This starting design is a 67-residue minibinder aimed at a phosphatase from the Rhizobium/Agrobacterium group; the target sequence used may be just one domain of the protein. Nothing here has been tested at the bench: the structures and the affinity rankings alike are computed predictions.

Target: MRHDIRAPETFRRYCLPSRPRGCPLKTYVIGDVHGRADLLKALPSHIEENDPNGCGYRVIFLGDIIDRGPDSMKAMEMVVRELNQNPESRLILGNHEEFMLLFLDRPDKREIVFDHWMRNGGLAAAASYGLNVGGRYGRIEEAHESLLELLHRRQNHIDAMRRAASLINDGANVFVHAGLRPGVPFEQQTTKDLRTIRSGFLDNDFDFGAMVVHGHTVTSSGLPEIRRSRIALDTGAGAGGCLSMMMVDDDGARTFFQSGSAREVVKVELSQRPDEP

Starting design: MDDFSKEDGVVNYFLGLLLIALAVDSQKNPESFKKYFKLLKEFYKNHPDNKKVKKFFKKFKKYIKKK

Predicted structure:
């Protein structure tokens, strides 16, 4: 019983530049998905077709897989499939997955958490897991109990979210859902900041000693954005934009891709704006 | 005050959530818009006598014809 879910902290230690063998590991980083299973489904095939040496790859999902878009359940199932197929792949928990876990885990706050979650795009996710949002409920608690039952039919999704990381540090890059509080060591960052920070992080050119790769705040350009200390990968998939993916090669080179309504993965060219935070 | 009165409160609550989702989420994503319209049709089928559901279904149906 005590050994069924205890993953070692080794998942936080990705040693791409220091691997003793000459077998490079490519890292693919996927921004906020928000129920866009249609956009997500093109990415795994693209990744697999571009592993010519069979040396392997990993995928890091930056979180916010669920809510807003039409197919949260399908999107999370695709994530879980990748995590099961590749033990190097990781999910970072977004604030939207946190809403679902709080709904599951806090019966004392379930009504308040449900209302907040549903007002922030959770209705689409609940519907995708099978909640009859137009049903005949005598009390709201009947809808809560129905959703609890439906979510527990997807225990593999719940387990993946419970095992998700809050941040991943591979030395050169730090992967996080929202960002980091400047001046706070990585190990002292709060999960609130890691999942929700905007002001103070986005407008600050603080040197964290690594490139901070994040989602959560939608880029104004609709493309991934590179700044001096951060890379923004939320390009608005849940609001009608594209789903973005970054690939980090074994030498640290970065390549950017987008999946759009065309069902193709397109390489995108970016320009850095080093004088902006 | 009977259980029917509480059911209308829950229906109106979910209708409000759906309308928030439409206002915030749907503008340029046809698949999300299509899903929310399907949910609104389900509301109408399940609560044909609810005045708020009727009103918003008619308004939403008219909006679609213009699109």
């Amino acid at each position: 019983m005590r050994h069924d879910i205890r993953a070692p902290e080794t998942f936080r230690r990705y040693c791409l530049p220091s691997r003793p063998r000459g077998c490079p590991l490519k890292t693919y980083v996927i921004g906020d998905v928000h129920g866009r299973a249609d956009l997500l489904k093109a990415l795994p095939s693209h990744i697999e077709e571009n592993d010519p040496n069979g040396c392997g790859y990993r995928v890091i999902f930056l979180g916010d897989i669920i809510d807003r878009g039409p197919d949260s359940m399908k999107a999370m199932e695709m994530v879980v499939r990748e995590l099961n197929q590749n033990p190097e792949s990781r999910l970072i928990l977004g604030n939207h997955e946190e809403f679902m876990l709080l709904f599951l885990d806090r019966p004392d706050k379930r009504e308040i958490v449900f209302d907040h979650w549903m007002r922030n795009g959770g209705l689409a996710a609940a519907a995708s897991y099978g909640l009859n949002v137009g049903g005949r409920y005598g009390r709201i608690e009947e809808a809560h109990e129905s959703l609890l039952e439906l979510l527990h039919r997807r225990q593999n999704h719940i387990d993946a979210m419970r095992r998700a990381a809050s941040l991943i540090n591979d030395g050169a890059n730090v992967f996080v859902h929202a960002g980091l509080r400047p001046g706070v060591p990585f190990e002292q960052q709060t999960t609130k900041d890691l999942r929700t920070i905007r002001s103070g992080f986005l407008d600050n050119d603080f040197d964290f000693g690594a490139m901070v790769v994040h989602g959560h705040t939608v880029t104004s350009s609709g493309l991934p954005e590179i700044r001096r200390s951060r890379i923004a990968l939320d390009t608005g998939a849940g609001a009608g934009g594209c789903l973005s993916m970054m690939m980090v090669d074994d030498d640290g080179a970065r390549t950017f891709f987008q999946s759009g309504s065309a069902r193709e993965v397109v390489k995108v060219e970016l320009s850095q704006r080093p004088d902006e935070p | 005050m009977d259980d029917f009165s509480k059911e209308d409160g829950v229906v109106n609550y979910f209708l409000g959530l759906l309308l928030i989702a439409l206002a915030v989420d749907s503008q340029k994503n046809p698949e999300s818009f299509k899903k929310y319209f399907k949910l609104l049709k389900e509301f109408y089928k399940n609560h044909p006598d609810n005045k708020k559901v009727k009103k918003f279904f008619k308004k939403f149906k008219k909006y679609i014809k213009k699109k």

In the model, the binder laid two helices against the target. On the first, Phe14 was the centerpiece, its ring nestled among the target's Phe114, Leu123, Val133, Tyr137, Ile140 and Ala143. Around it, Val10 lay against Tyr137, Arg139 and Ile140, Leu17 against Met118 and Arg119, and Leu18 against Leu123. Tyr13 hydrogen-bonded to Asp115, and Glu7 formed a salt bridge with Arg136. On the second helix, Lys35 and Tyr36 reached backbone atoms of the target's Pro70 and Arg68, Leu39 rested on Ala127, and Phe43 covered Val133 and Gly134. At the far end, Asn46 and His47 hydrogen-bonded to the backbone of the target's glycine-rich loop at Gly134 and Gly135.

The first variant carried Lys6 to Pro, near the start of helix 1. Its predicted affinity was about the same, so the parent stayed as it was. Lys6 had only grazed the target's Gly138, and Pro6 did little more, brushing Tyr137 and Gly138. A residue at the margin probably has little to lose or gain.

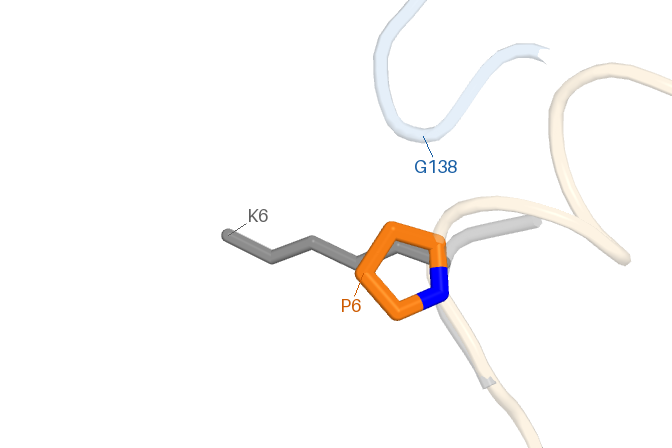
Close-up of Lys6 to Pro beside the target's Gly138, with the old side chain in gray, the new one in orange and the target in blue. The close-ups each come from a single predicted structure, whose polar contacts are dashed; only those that persist from model to model count as bonds in the text.

Next came Glu31 to Tyr, at the start of helix 2. This variant ranked level with the parent, which was kept. Glu31 had made only slight contact with the target's Pro70, and Tyr31 found no steady partner at all. A large ring presumably helps only if it has a surface to rest on.

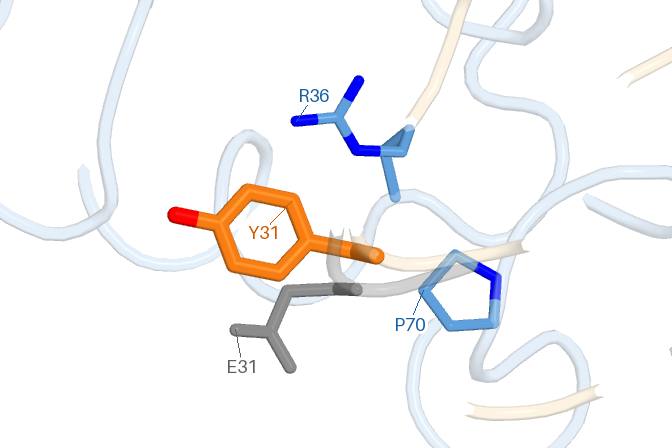
Close-up of Glu31 to Tyr, with the target's Arg36 and Pro70.

The third variant changed Tyr13 to His, in the middle of helix 1. Predicted affinity was far lower, and the parent was retained. His13 kept the hydrogen bond to Asp115 and the contact with Ile140, but no longer lay against Asp115. Histidine's smaller, more polar ring probably fills this spot less well, though so modest a change in contacts does not fully explain so large a drop.

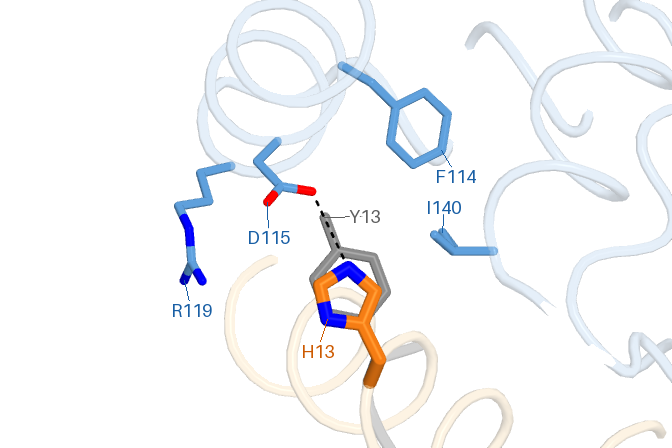
Close-up of Tyr13 to His, with the target's Phe114, Asp115, Arg119 and Ile140.

Two mutations arrived together in the next variant: Asp25 to Trp, at the end of helix 1, and His47 to Gln, in the loop after helix 2. The pair ranked far worse, leaving the parent unchanged. Asp25 had barely met the target's Arg68 and Gly238, whereas His47 had hydrogen-bonded to the backbone of Gly134 and Gly135 and leaned on Arg136. The model could not place this variant reliably, so its contacts cannot be read, nor can the blame be divided.

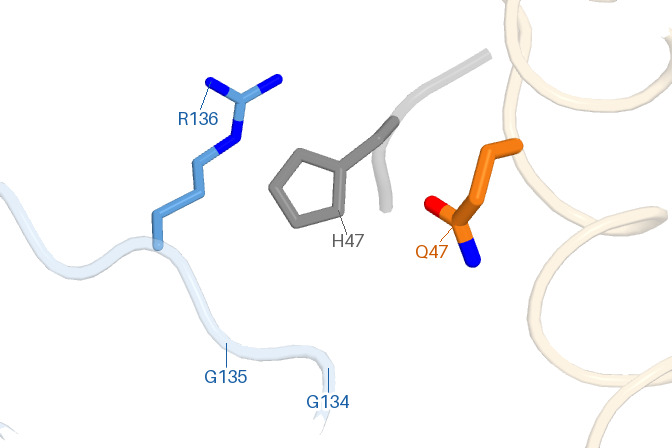
Close-up of His47 to Gln near the target's Gly134, Gly135 and Arg136, with the variant laid onto the earlier design's pose.

Glu7 to Ser followed, on helix 1. Predicted affinity hardly moved, and the parent remained in place. Glu7 had paired its negative charge with the target's Arg136; the short Ser7 reached nothing steadily. A likely reading is that this salt bridge added little beyond what water already offered the two charges.

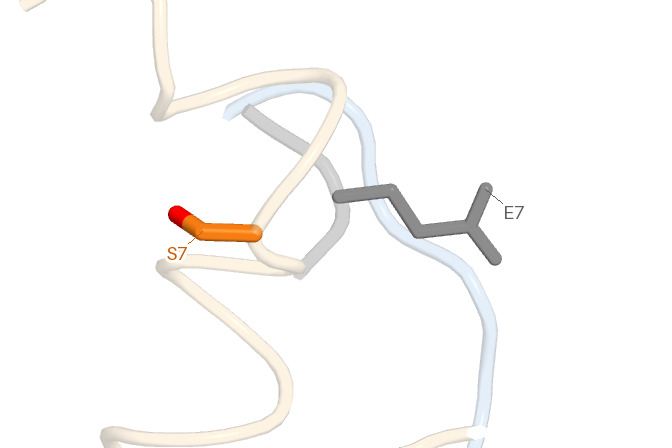
Close-up of Glu7 to Ser, with the old binder laid onto the new pose and no target residue near enough to be drawn.

The next variant replaced Ser32 with Met, near the start of helix 2. It ranked better and became the new parent. Ser32 had only skimmed the target's Arg68, Gly69 and Pro70, while Met32 settled against Gly69 and Pro70. The gain came even though Tyr36 lost its hydrogen bond to the backbone of Arg68 and its contact with Ala124. Met's longer, greasier side chain probably suits this uncharged patch better than a small polar one.

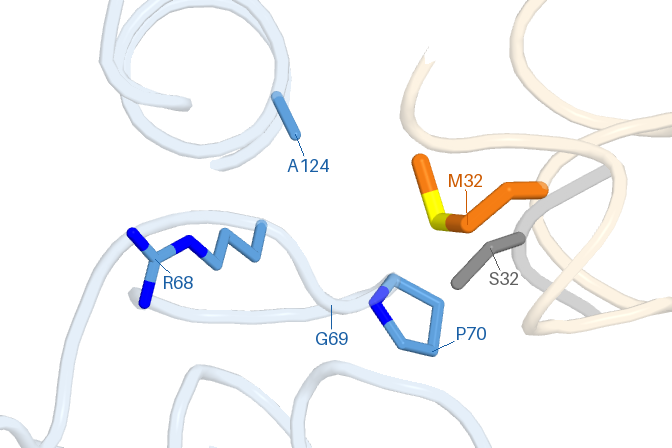
Close-up of Ser32 to Met, with the target's Arg68, Gly69, Pro70 and Ala124.

The same position was then changed from Met32 to Lys. This time predicted affinity was lower, and the Met32 parent was kept. Lys32 still touched Pro70 and hydrogen-bonded to the backbone of Gly238, while neighboring Lys35 gained a salt bridge with the target's Asp71. Contact with Gly69 was lost, however, as was Glu31's with Pro70. Gly69 and Pro70 offer no charge to pair with lysine's, which may be why the new polar contacts did not compensate.

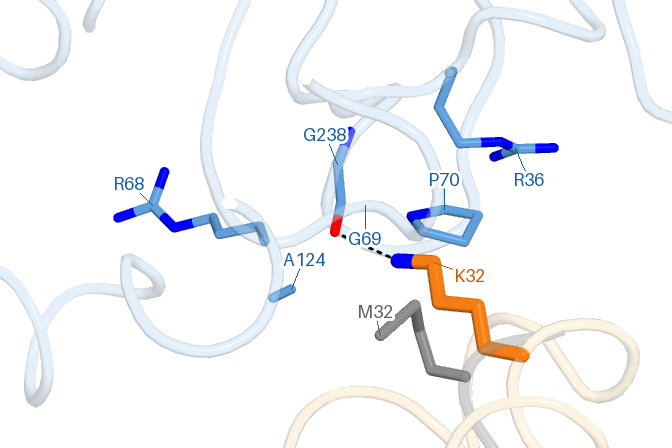
Close-up of Met32 to Lys, with the target's Arg36, Arg68, Gly69, Pro70, Ala124 and Gly238.

Asn29 to Gln altered the loop between the helices. The variant ranked far worse, so the parent carried on. Asn29 had made light contact with the target's Arg36, Gly69 and Pro70; Gln29 kept only a trace of Arg36. The whole binder shifted, costing Val10 its hold on Tyr137 and Ile140 and Tyr13 its hydrogen bond to Asp115. Glutamine's extra length may fit this turn poorly, but the contacts alone do not show why.

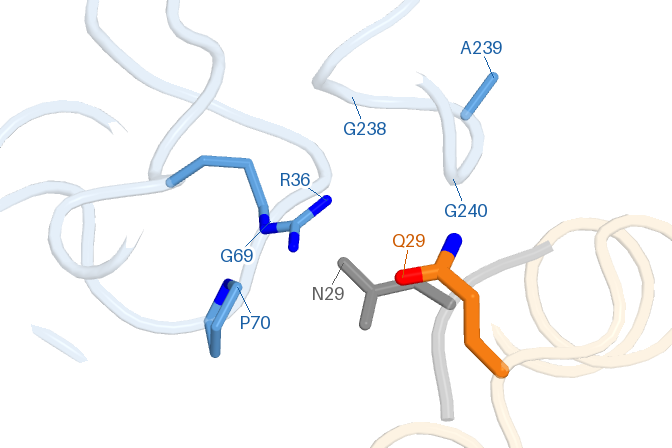
Close-up of Asn29 to Gln, with the target's Arg36, Gly69, Pro70, Gly238, Ala239 and Gly240.

Position 13 came up again with Tyr13 to Arg. Predicted affinity fell, and the parent was not replaced. Arg13 formed salt bridges with the target's Glu111 and Asp115 and still lay along Ile140, so its charge was well matched. The loss of the large aromatic ring probably outweighed that.

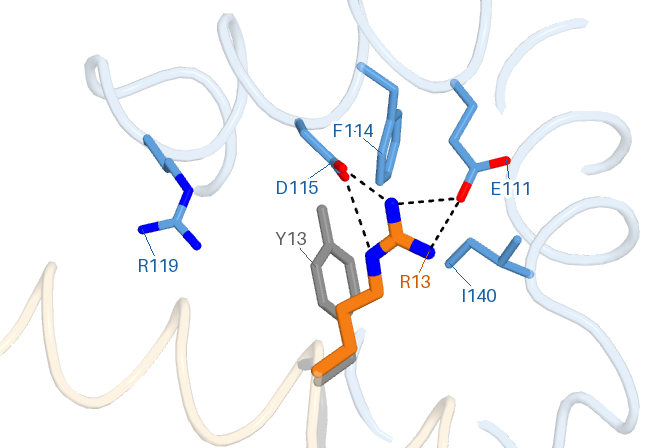
Close-up of Tyr13 to Arg, with the target's Glu111, Phe114, Asp115, Arg119 and Ile140.

Glu31 to Asp shortened an acidic side chain at the start of helix 2. The result was about equal to the parent, which stayed. Glu31 had been resting on the target's Pro70, and Asp31 was too short to keep steady contact. That touch apparently contributed little.

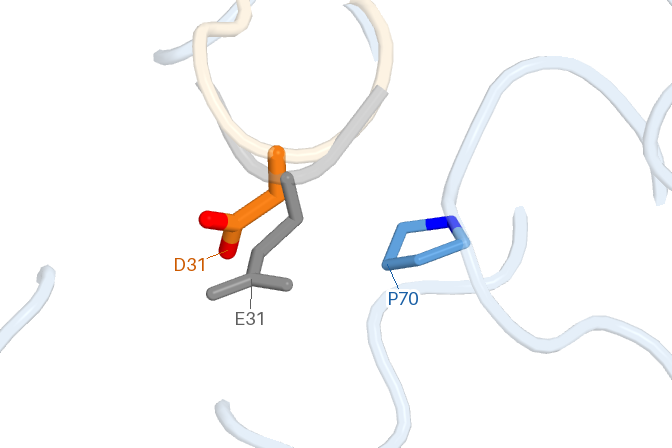
Close-up of Glu31 to Asp, with the target's Pro70.

The next variant combined Phe14 to Asn with Leu18 to Gly, both on helix 1. It ranked far worse, and the parent was kept. Phe14's six contacts in the greasy pocket gave way to a single hydrogen bond from Asn14 to Arg119, while Gly18 barely reached Met118 and Leu123. The binder shifted, and Val11, Leu15 and Leu19 made new contacts. Losing so much hydrophobic surface is the probable cause, though the two mutations cannot be separated.

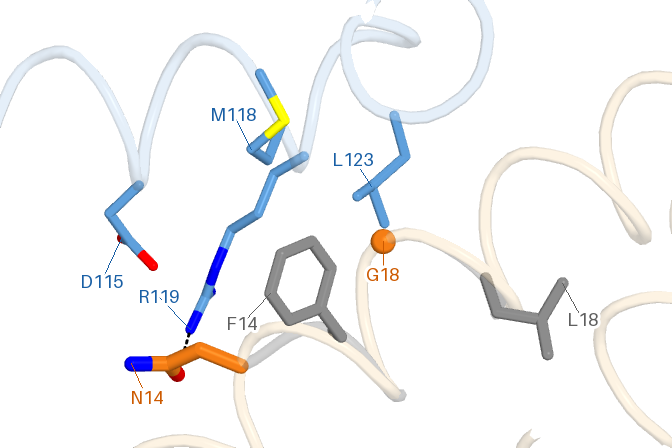
Close-up of Phe14 to Asn and Leu18 to Gly, with the old binder laid onto the new pose and the target's Asp115, Met118, Arg119 and Leu123 shown.

Lys35 to Phe was tried on helix 2. Predicted affinity rose, and this variant became the parent. Lys35 had hydrogen-bonded to the backbone of the target's Pro70; Phe35 gave that up but lay against both Pro70 and Ala124, and Tyr36 regained its contact with Ala124. A broad aromatic ring seems the better match for this nonpolar surface.

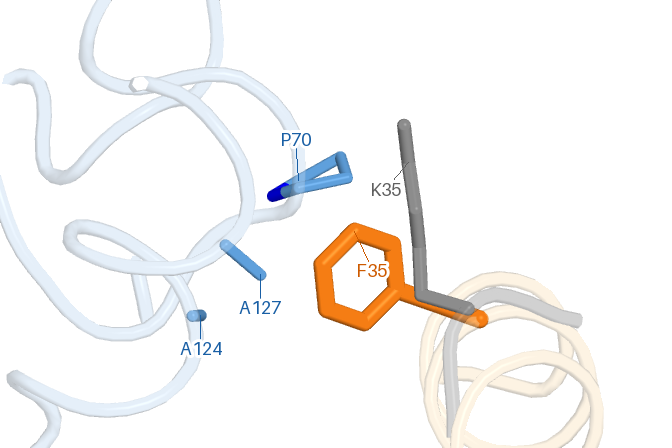
Close-up of Lys35 to Phe, with the target's Pro70, Ala124 and Ala127.

A double variant then paired Tyr13 to Phe with Asn46 to Gly, at the end of helix 2. Its predicted affinity was far lower, and the parent held its place. Phe13 lost the hydrogen bond to Asp115 but kept its neighbors and added Met118. Gly46 lost the side-chain bond to the backbone of Gly134 and the backbone bond to Arg136, and the binder shifted, breaking Glu7's salt bridge. Lost anchoring at position 46 may be to blame, but this pair alone cannot prove it.

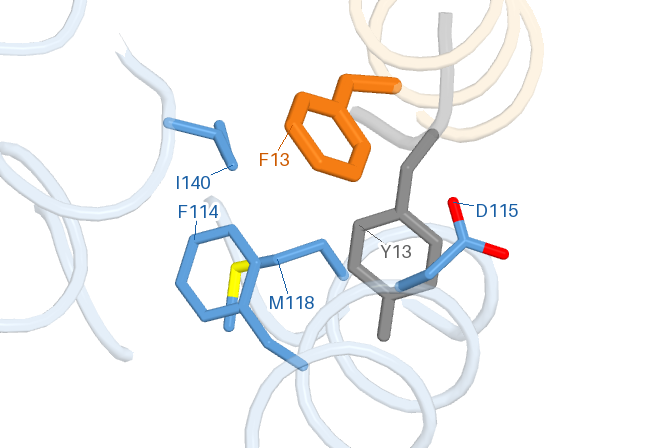
Close-up of Tyr13 to Phe, with the old binder laid onto the new pose and the target's Phe114, Asp115, Met118 and Ile140 shown.

Met32 to Glu put a negative charge on helix 2. The variant ranked far worse, and the parent went forward unchanged. Glu32 only skimmed Gly69 and Pro70, and the shifted pose cost Glu7 its contacts with Arg136 and Val10 its contact with Tyr137. As with lysine here, a charge probably suits this patch poorly.

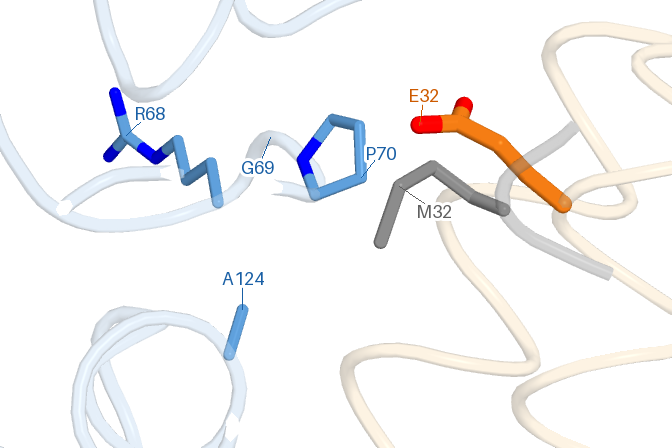
Close-up of Met32 to Glu, with the target's Arg68, Gly69, Pro70 and Ala124.

Glu7 to Asp and Leu18 to Lys came as a pair on helix 1. Predicted affinity dropped far below the parent's, so the parent stayed. Glu7 had bridged to Arg136 and Leu18 had lain against Leu123, but the model gave no dependable placement for the variant. A charged lysine facing Leu123 is a plausible problem, yet neither mutation was tested alone.

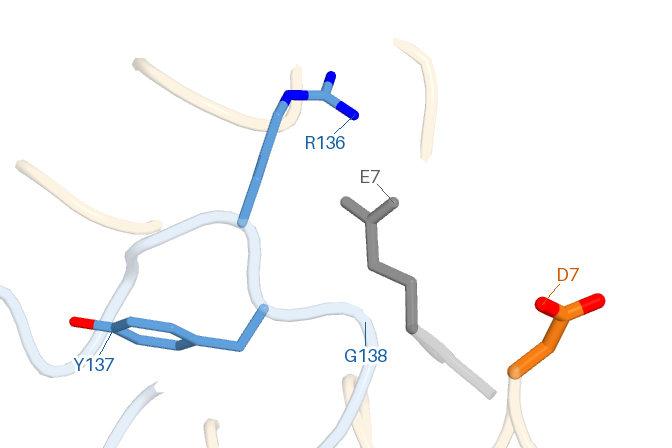
Close-up of Glu7 to Asp near the target's Arg136, Tyr137 and Gly138, with the variant laid onto the earlier design's pose.

Tyr13 to Phe returned, now alongside Phe43 to Leu on helix 2. This variant ranked better and became the parent. Phe13 again traded the hydrogen bond to Asp115 for added contact with Met118. Leu43 kept Gly134 but let go of Val133, while Leu17 gained Leu123 and Phe14 exchanged Ile140 for Leu131. Both new side chains are hydrophobic, which probably suits these surroundings, but their shares of the gain are unknown.

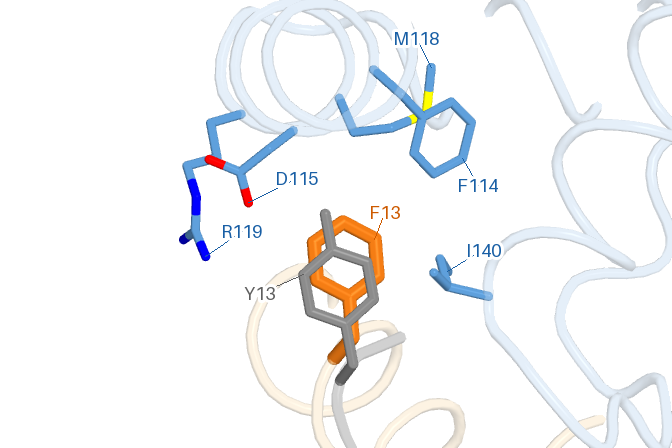
Close-up of Tyr13 to Phe, with the target's Phe114, Asp115, Met118, Arg119 and Ile140.

Finally, Glu31 to Tyr was tried again in this new setting. It ranked about the same, and the parent was left as it was. Tyr31 now lay against the target's Arg36 and Pro70 and hydrogen-bonded to Arg36, while Glu7 lost a backbone-to-backbone hydrogen bond with Gly138. The gain and the loss may roughly cancel.

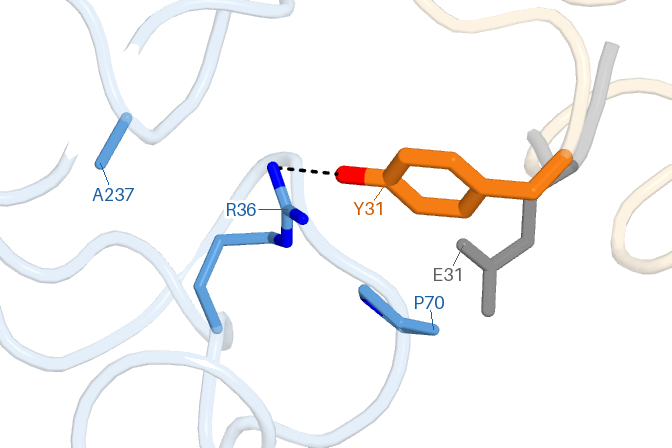
Close-up of Glu31 to Tyr in the later design, with the target's Arg36, Pro70 and Ala237.

The overall best was therefore the variant carrying Ser32 to Met, Lys35 to Phe, Tyr13 to Phe and Phe43 to Leu. Its predicted affinity was far higher than the starting design's, and its modelled interface was confident.

Final design: MDDFSKEDGVVNFFLGLLLIALAVDSQKNPEMFKFYFKLLKELYKNHPDNKKVKKFFKKFKKYIKKK

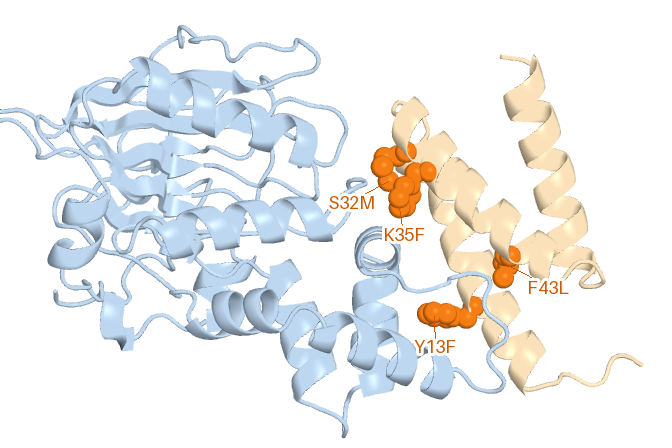
The whole final complex, with the target in pale blue, the binder in pale orange and the side chains that differ from the start as orange spheres.

What the predictions favor for this target is a greasy two-helix face with polar anchoring at one end. Position 13 wants a large aromatic ring: histidine and arginine both ranked lower, even while keeping polar or charged contacts with Asp115. Phenylalanine did well there alongside Leu43 but not alongside Gly46, so its own effect remains open. Positions 14 and 18 fill the hydrophobic pocket around Phe114, Leu123 and Tyr137, and polar, tiny or charged replacements are best avoided, although they were tested only in pairs. Position 32 favors methionine over serine, and charge of either sign hurt. Position 35 favors phenylalanine over lysine, against Pro70 and Ala124. Leucine is acceptable at position 43, at least with Phe13.

Asn46 and His47 are worth keeping for their hydrogen bonds to the Gly134 and Gly135 loop, though each was changed only together with another residue. Asn29 also looks worth preserving, since even glutamine ranked far worse. Positions 6 and 31 tolerated what was tried, and serine at position 7 cost little, which makes these edges freer ground than the hydrophobic center.